# Fitting a minibinder to saccharopine dehydrogenase-like oxidoreductase

The surface this binder covers is a stretch of β-sheet with an exposed edge, flanked by helices and loops. It belongs to saccharopine dehydrogenase-like oxidoreductase from Boreoeutheria, and the sequence here may be a single domain.

Target sequence: MATEARPFHLVVLGASGFTGQFVAQEVAREQVVPEQSPRLPWAVAGRSREKLQRVLERAALKLGRPTLPSEVGIIICDITNPASLDEMAKQAAVVLNCVGPYRFYGEPVVKACIENGTSCIDICGEPQAL

Starting minibinder, 64 residues: QSEIKSVTLLGERESPDRDIYTFRVDYEDGSTRLVIEIIEDGRVYVVAILFPPNFNFSIRSYLN

Predicted complex (target, then binder):
Amino acid sequence: MATEARPFHLVVLGASGFTGQFVAQEVAREQVVPEQSPRLPWAVAGRSREKLQRVLERAALKLGRPTLPSEVGIIICDITNPASLDEMAKQAAVVLNCVGPYRFYGEPVVKACIENGTSCIDICGEPQAL
Amino acid sequence: QSEIKSVTLLGERESPDRDIYTFRVDYEDGSTRLVIEIIEDGRVYVVAILFPPNFNFSIRSYLN
């Protein structure tokens, strides 16, 4: 039942990882919102508040947006803890899952999203130079 | 900006509060844009992620 108000349209899970940092920067950079509306409410999620804060600070510097870290939510979420996945999923309309590899971590995230009526998109990136 | 090669609907979710559509846009130069469209209260919000041509990745959407 997705009729309940949720604080975030979008959550980037695994935002401190390789793919997640890139995705978070792109979400911050490429939004189109209705004129006279506030920016889309979104958050970054992962295990470490410090790393998540650093991701937002880097994006802020890159984009010339010093207020970005105060505009984006931070959700502490450990993918090995199903309760934390549930708590994250119910706050979001869409979860961009950047935690890899998918075969080990994708199913618990998808399950939490389905159970909470949350759309889930897996983005699995592989570095060229390992 | 390169020309669009194809647009693929990855998924959709419709609810009383909002509708969500997810698209993959592939460009002739090999770049890919993931587009998330959220329609709420008659308003349209768009978020996009542009992957450059050599970014090795995969996208899977789970709706419904």
């Amino acid at each position: 039942m997705a009729t309940e108000a949720r604080p975030f349209h979008l959550v980037v899970l695994g935002a401190s990882g390789f793919t997640g940092q890139f995705v978070a920067q792109e979400v911050a950079r490429e939004q189109v919102v209705p004129e006279q509306s506030p920016r889309l409410p979104w958050a970054v999620a992962g295990r470490s508040r410090e790393k998540l804060q650093r991701v937002l600070e880097r994006a802020a510097l890159k984009l010339g947006r010093p207020t970005l870290p105060s505009e984006v939510g931070i959700i502490i979420c450990d993918i090995t803890n199903p309760a934390s996945l549930d708590e994250m999923a119910k706050q979001a309309a869409v979860v961009l899952n950047c935690v890899g590899p998918y075969r080990f971590y994708g199913e618990p995230v998808v399950k939490a999203c389905i159970e909470n009526g949350t759309s889930c998109i897996d983005i699995c990136g592989e570095p060229q130079a390992l | 900006q390169s020309e669009i090669k194809s647009v693929t609907l990855l998924g959709e979710r419709e609810s009383p509060d909002r509708d969500i559509y997810t698209f993959r846009v592939d460009y002739e130069d090999g770049s890919t844009r993931l587009v998330i469209e959220i329609i709420e209260d008659g308003r349209v919000y768009v978020v996009a992620i542009l992957f450059p041509p050599n970014f090795n990745f995969s996208i899977r959407s789970y709706l419904n």

All structures and binding outcomes here come from computation, not measurement. Each variant is built on the baseline, the best design so far, and compared with it. Mutations are always in the binder.

## N56H

What does a histidine do in the binder's fifth strand? Predicted binding stays about the same, and the mutation is not kept. Both asparagine and histidine hydrogen-bond to target E126 backbone to backbone, a link that needs no side-chain atoms.

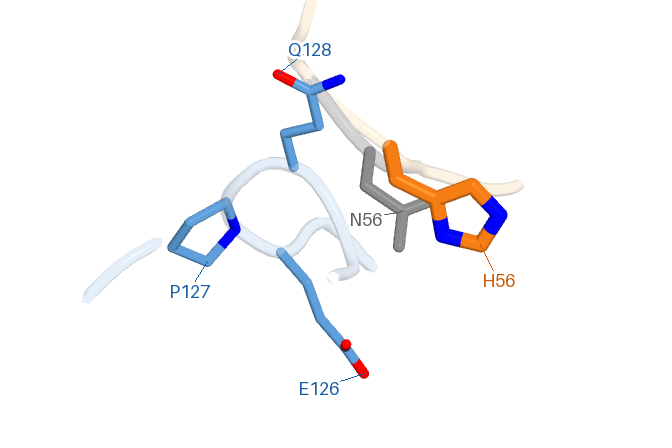
N56H near target E126, P127 and Q128, with the old side chain gray, the new one orange and target residues blue. Dashes in these pictures mark polar contacts in a single prediction; only those that persist from model to model count as bonds in the text.

## N54G, N56H and I59P

What if that histidine comes with a loop glycine and a strand proline? The modelled interaction gets weaker. Binder position 54 loses its backbone hydrogen bond to target Q128, H56 no longer pairs with target E126, and binder S58 separates from target C124. Glycine's flexibility and proline's missing amide hydrogen could both unsettle the strand.

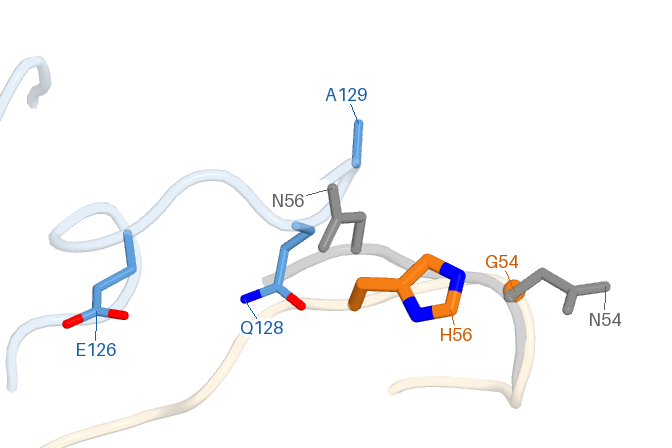
N54G and N56H beside target E126, Q128 and A129.

## I38T

How does a polar side chain fare in the third strand? Predicted affinity is essentially unchanged. Threonine rests against target H9 as isoleucine does and adds a hydrogen bond, but binder E40 loses its own bond to that histidine, perhaps an even trade.

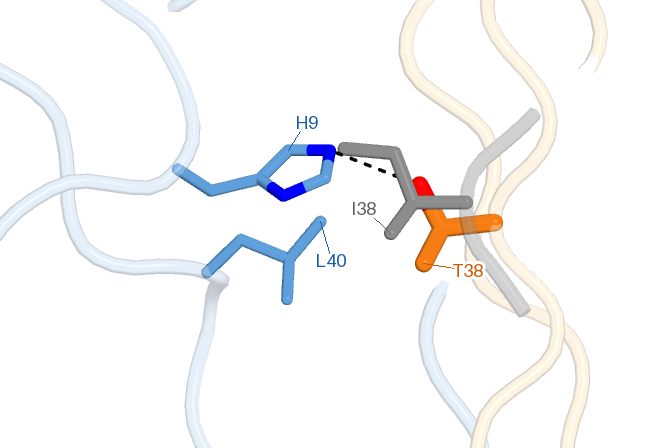
I38T with target H9 and L40.

## S61A

Does removing a hydroxyl from the fifth strand matter? Predicted binding is stronger, and S61A enters the baseline. Either side chain only grazes target C120 and I121, so local contacts do not explain the gain. Elsewhere, binder R13 lets go of target G117, while binder N64 settles against it and hydrogen-bonds through its backbone to target S119. The benefit may lie in how the chain's end sits.

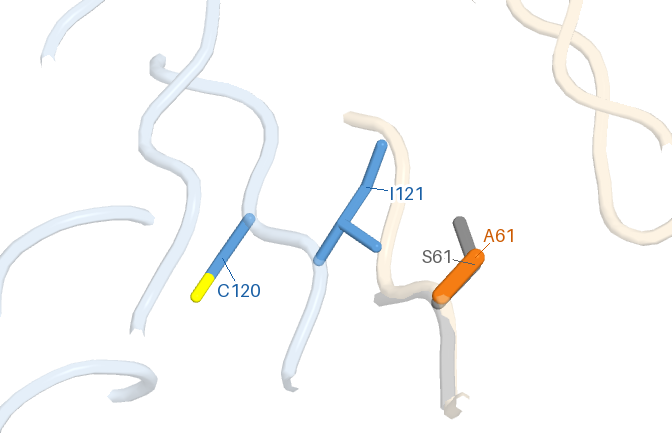
S61A beside target C120 and I121.

## D17S, S58V and N64T

What follows from changing a loop, the fifth strand and the last residue together? Predicted affinity is far lower. Binder N64 hydrogen-bonds to target C113, I114 and S119, whereas T64 finds no lasting contact. S17 also lacks aspartate's bond to the backbone of target T3, while V58 preserves the pairing with target C124. The detached end is a plausible cause, though not an isolated one.

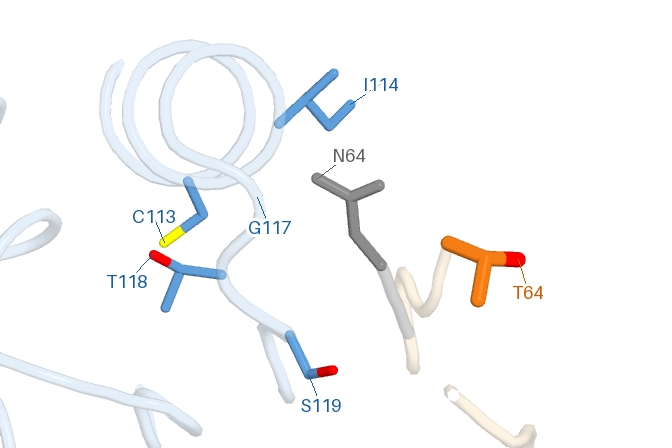
N64T with target C113, I114, G117 and S119.

## N56H, F57V and S58T

How does the fifth strand take three adjacent mutations? The modelled interaction holds about level. H56 and T58 maintain the backbone bonds to target E126 and C124, and binder position 57 makes only glancing contact either way. Valine and threonine suit β-strands, which may help preserve the pairing.

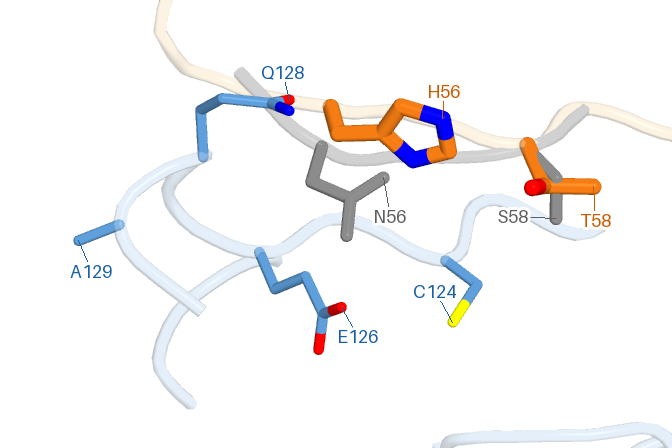
N56H and S58T alongside target C124, E126 and Q128.

## L34I, R43M and F57Y

And one mutation in each of the last three strands? Predicted binding hardly moves. I34 gives up leucine's contact with target I123, M43 gives up arginine's with target P34, and Y57 just skims the surface. Binder I59 now leans on target I121 and I123, possibly compensating.

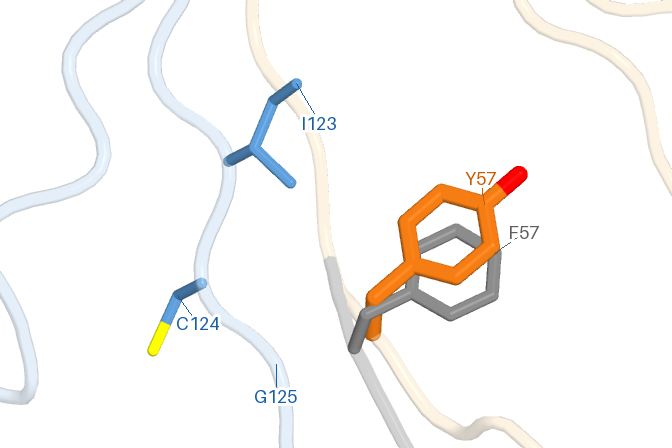
F57Y near target I123, C124 and G125.

## Y62G

What happens when the fifth strand's tyrosine becomes glycine? The modelled interaction gets much weaker. The backbone bond to target C120 survives, but no ring remains to cover target V110. This lone mutation suggests that pairing is not enough here: burying the helix's hydrophobic surface probably matters, and glycine may also loosen the strand.

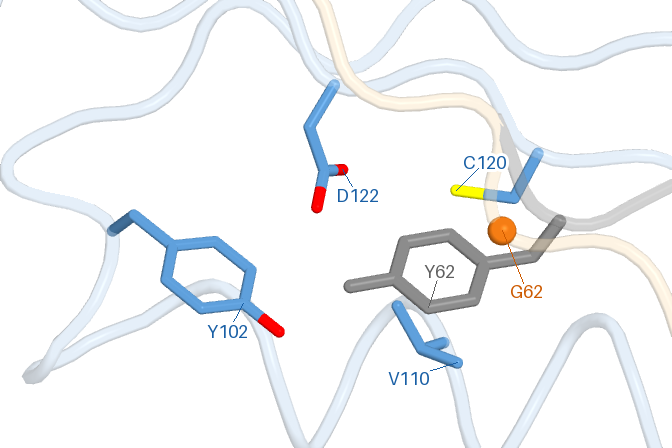
Y62G with target Y102, V110, C120 and D122.

## R13K, F51L and S58T

What do three conservative swaps add up to? Predicted affinity is higher, and all three join S61A in the baseline. In the loop before the fifth strand, L51 retains phenylalanine's contact with target I123 but leaves target F22, while binder P52 gains contact with target F18. K13, in the first strand, has no stable partner, and T58 still pairs with target C124. A better-seated loop or threonine's preference for strands could contribute, but no single mutation can take the credit.

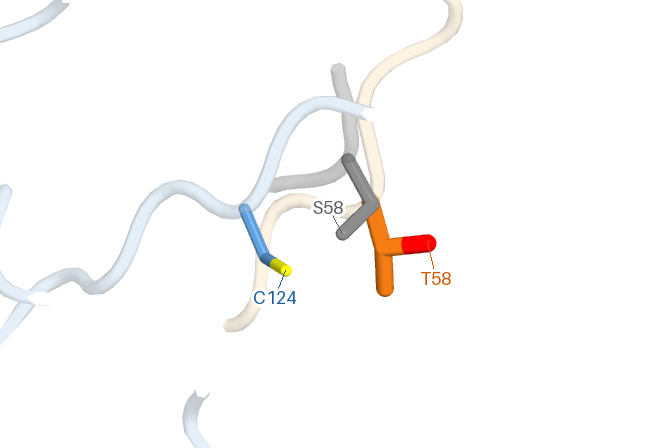
S58T opposite target C124.

## R18M

Does the charge on this second-strand residue count? Predicted binding is much the same, so arginine stays. Both side chains lie against target A93, suggesting that this contact uses arginine's hydrocarbon stem more than its charged tip.

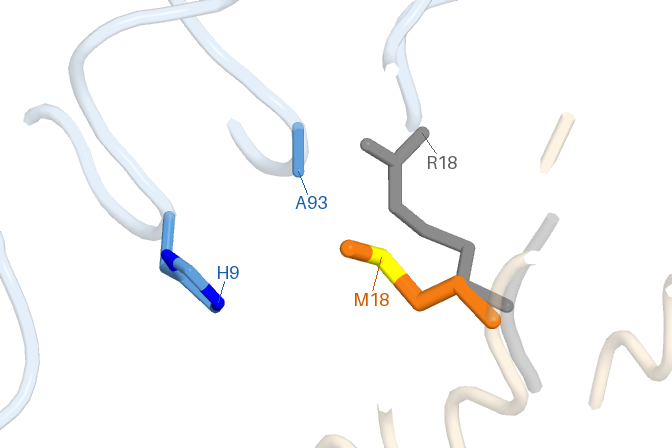
R18M near target H9 and A93.

## L51F, N56P and N64Q

What if phenylalanine returns, along with a strand proline and a terminal glutamine? Predicted binding is weaker. F51 regains target F22, and Q64 lies along the target's loop at G117, though without asparagine's hydrogen bond to target I114. P56 loses the bonds to target E126 and Q128, and binder N54 loses its pairing with target Q128. Proline cannot donate a backbone hydrogen bond, making it a likely contributor.

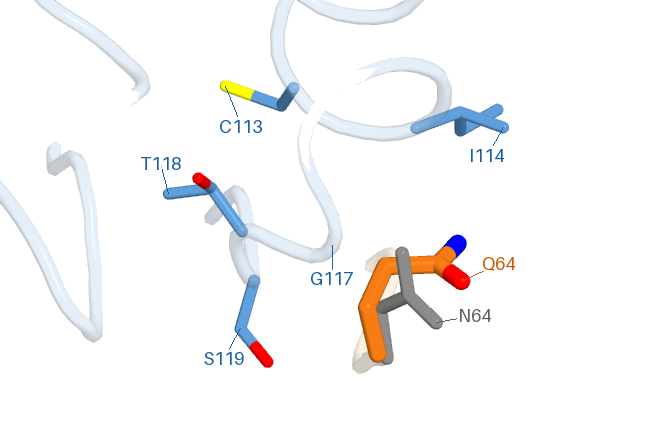
N64Q beside target I114, G117, T118 and S119.

## I36L, F55P and Y62K

How does the binder respond to replacing an isoleucine and two aromatics? Predicted affinity is much lower. Binder F55 spans target F18 and the stretch from G125 to P127, all of which proline abandons. K62 keeps the backbone pairing and reaches target I114, but loses tyrosine's contact with target V110 and its hydrogen bond to target Y102. L36 shifts from target I121 to L10 and V94. The missing rings probably explain much of the drop.

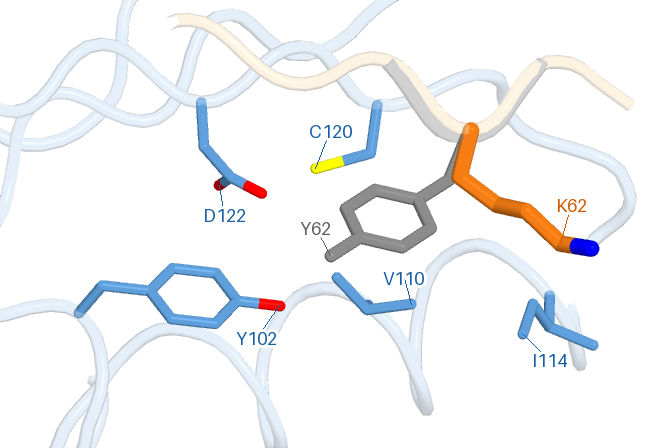
Y62K with target Y102, V110, I114 and C120.

## N54H

What about histidine just before the fifth strand? The modelled interaction is about as strong as before. Either residue pairs with the backbone of target Q128, so the swap leaves this link intact.

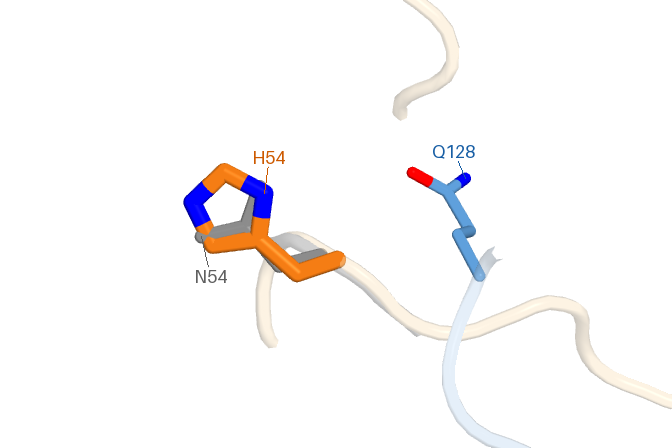
N54H next to target Q128.

## I38L

Does moving a side-chain branch in the third strand make a difference? There is little change in predicted affinity. Leucine meets target H9, as isoleucine and threonine do, so this site appears to accept several shapes.

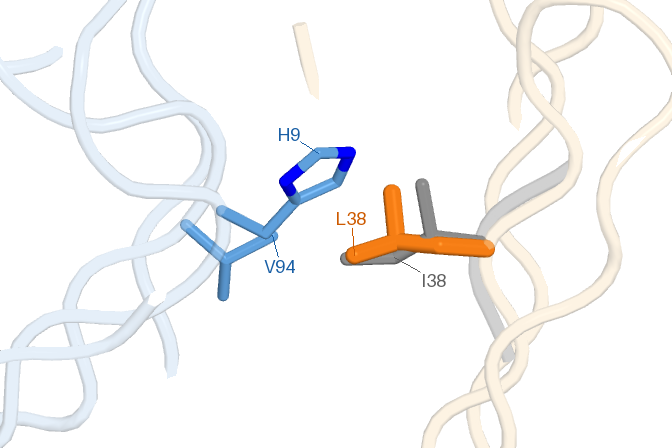
I38L with target H9 and V94.

## P52F

What comes of trading the loop's proline for an aromatic ring? The modelled interaction gets weaker. Phenylalanine touches the same target residues, F18 and F22, while neighboring binder L51 loses target I123. Proline's constrained backbone may hold the loop in a shape that lets both binder residues fit.

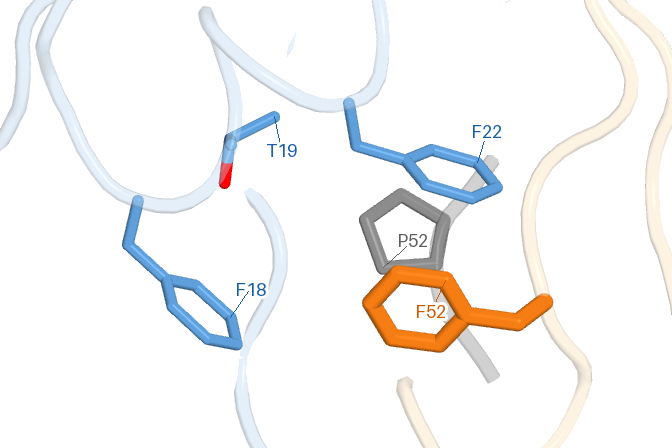
P52F beside target F18, T19 and F22.

## L50H, F55N and F57D

What if three hydrophobic strand residues turn polar? Predicted binding is far weaker. H50 preserves the backbone bond to target E26, but N55 merely brushes target G125, and D57 loses phenylalanine's hold on target I123 and G125. Small polar groups probably cover this nonpolar patch poorly, and burying aspartate's charge is costly. Since valine and tyrosine are tolerated at binder position 57 in earlier variants, phenylalanine itself may be dispensable there.

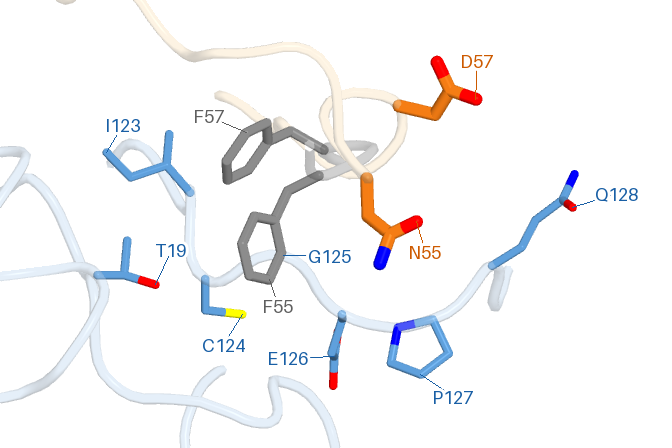
F55N and F57D with target T19 and the stretch from I123 to Q128.

## A48V, Y62G and N64Q

How does glycine at 62 fare alongside a fourth-strand valine and a terminal glutamine? Predicted affinity is far lower. G62 stays paired with target C120 but cannot reach target Y102 or V110, and Q64 loses the hydrogen bonds to target I114 and S119. V48, like alanine, scarcely meets target E26 and E30. The result agrees with Y62G alone, though the other mutations may contribute.

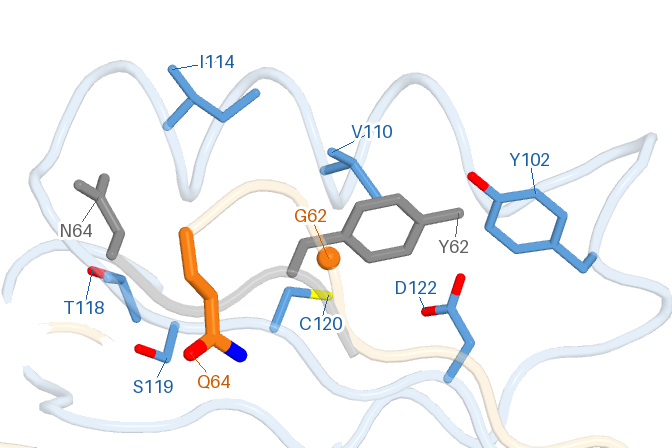
Y62G and N64Q with target Y102, V110, I114, S119 and C120.

## The resulting design

The best design carries R13K, F51L, S58T and S61A. Its predicted binding is far stronger than the starting binder's, and its interface is modelled with confidence.

Final sequence: QSEIKSVTLLGEKESPDRDIYTFRVDYEDGSTRLVIEIIEDGRVYVVAILLPPNFNFTIRAYLN

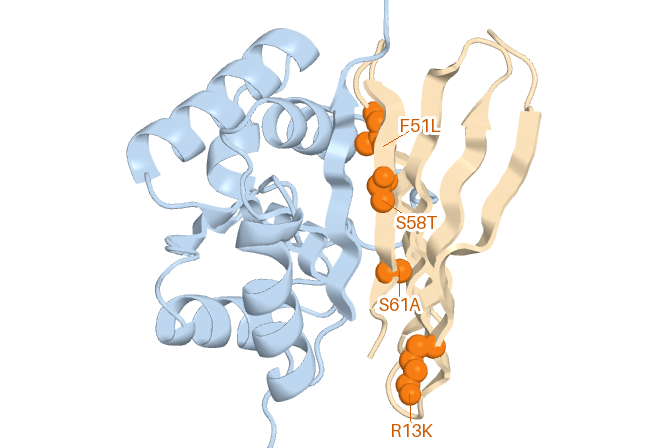
The whole final complex, with the target pale blue, the binder pale orange and the side chains of R13K, F51L, S58T and S61A as orange spheres.

## What this target wants from a binder

The predictions favor a binder that extends the target's sheet, with binder positions 54, 56, 58, 60 and 62 pairing backbone to backbone with target Q128, E126, C124, D122 and C120. Along that strand they favor alanine over serine at 61, and aromatics near the ends: binder F55 against target F18, and binder Y62 against target V110 and Y102. The evidence is most direct for Y62. Asparagine at binder position 64 appears to secure the chain's end through hydrogen bonds.

Beside the strand, nonpolar binder residues I20, L34, I36, V47 and I49 cover the target's sheet and helix. Proline is favored over phenylalanine at binder position 52, while K13, L51 and T58 are supported only as a set. Binder positions 18 and 38 tolerate the alternatives tried, and 54 and 56 accept histidine.

The predictions argue against stripping the ring from Y62. On the less certain evidence of combined mutations, they also disfavor prolines in the pairing strand, glycine just before it, small polar residues at 55 and 57, and replacing N64.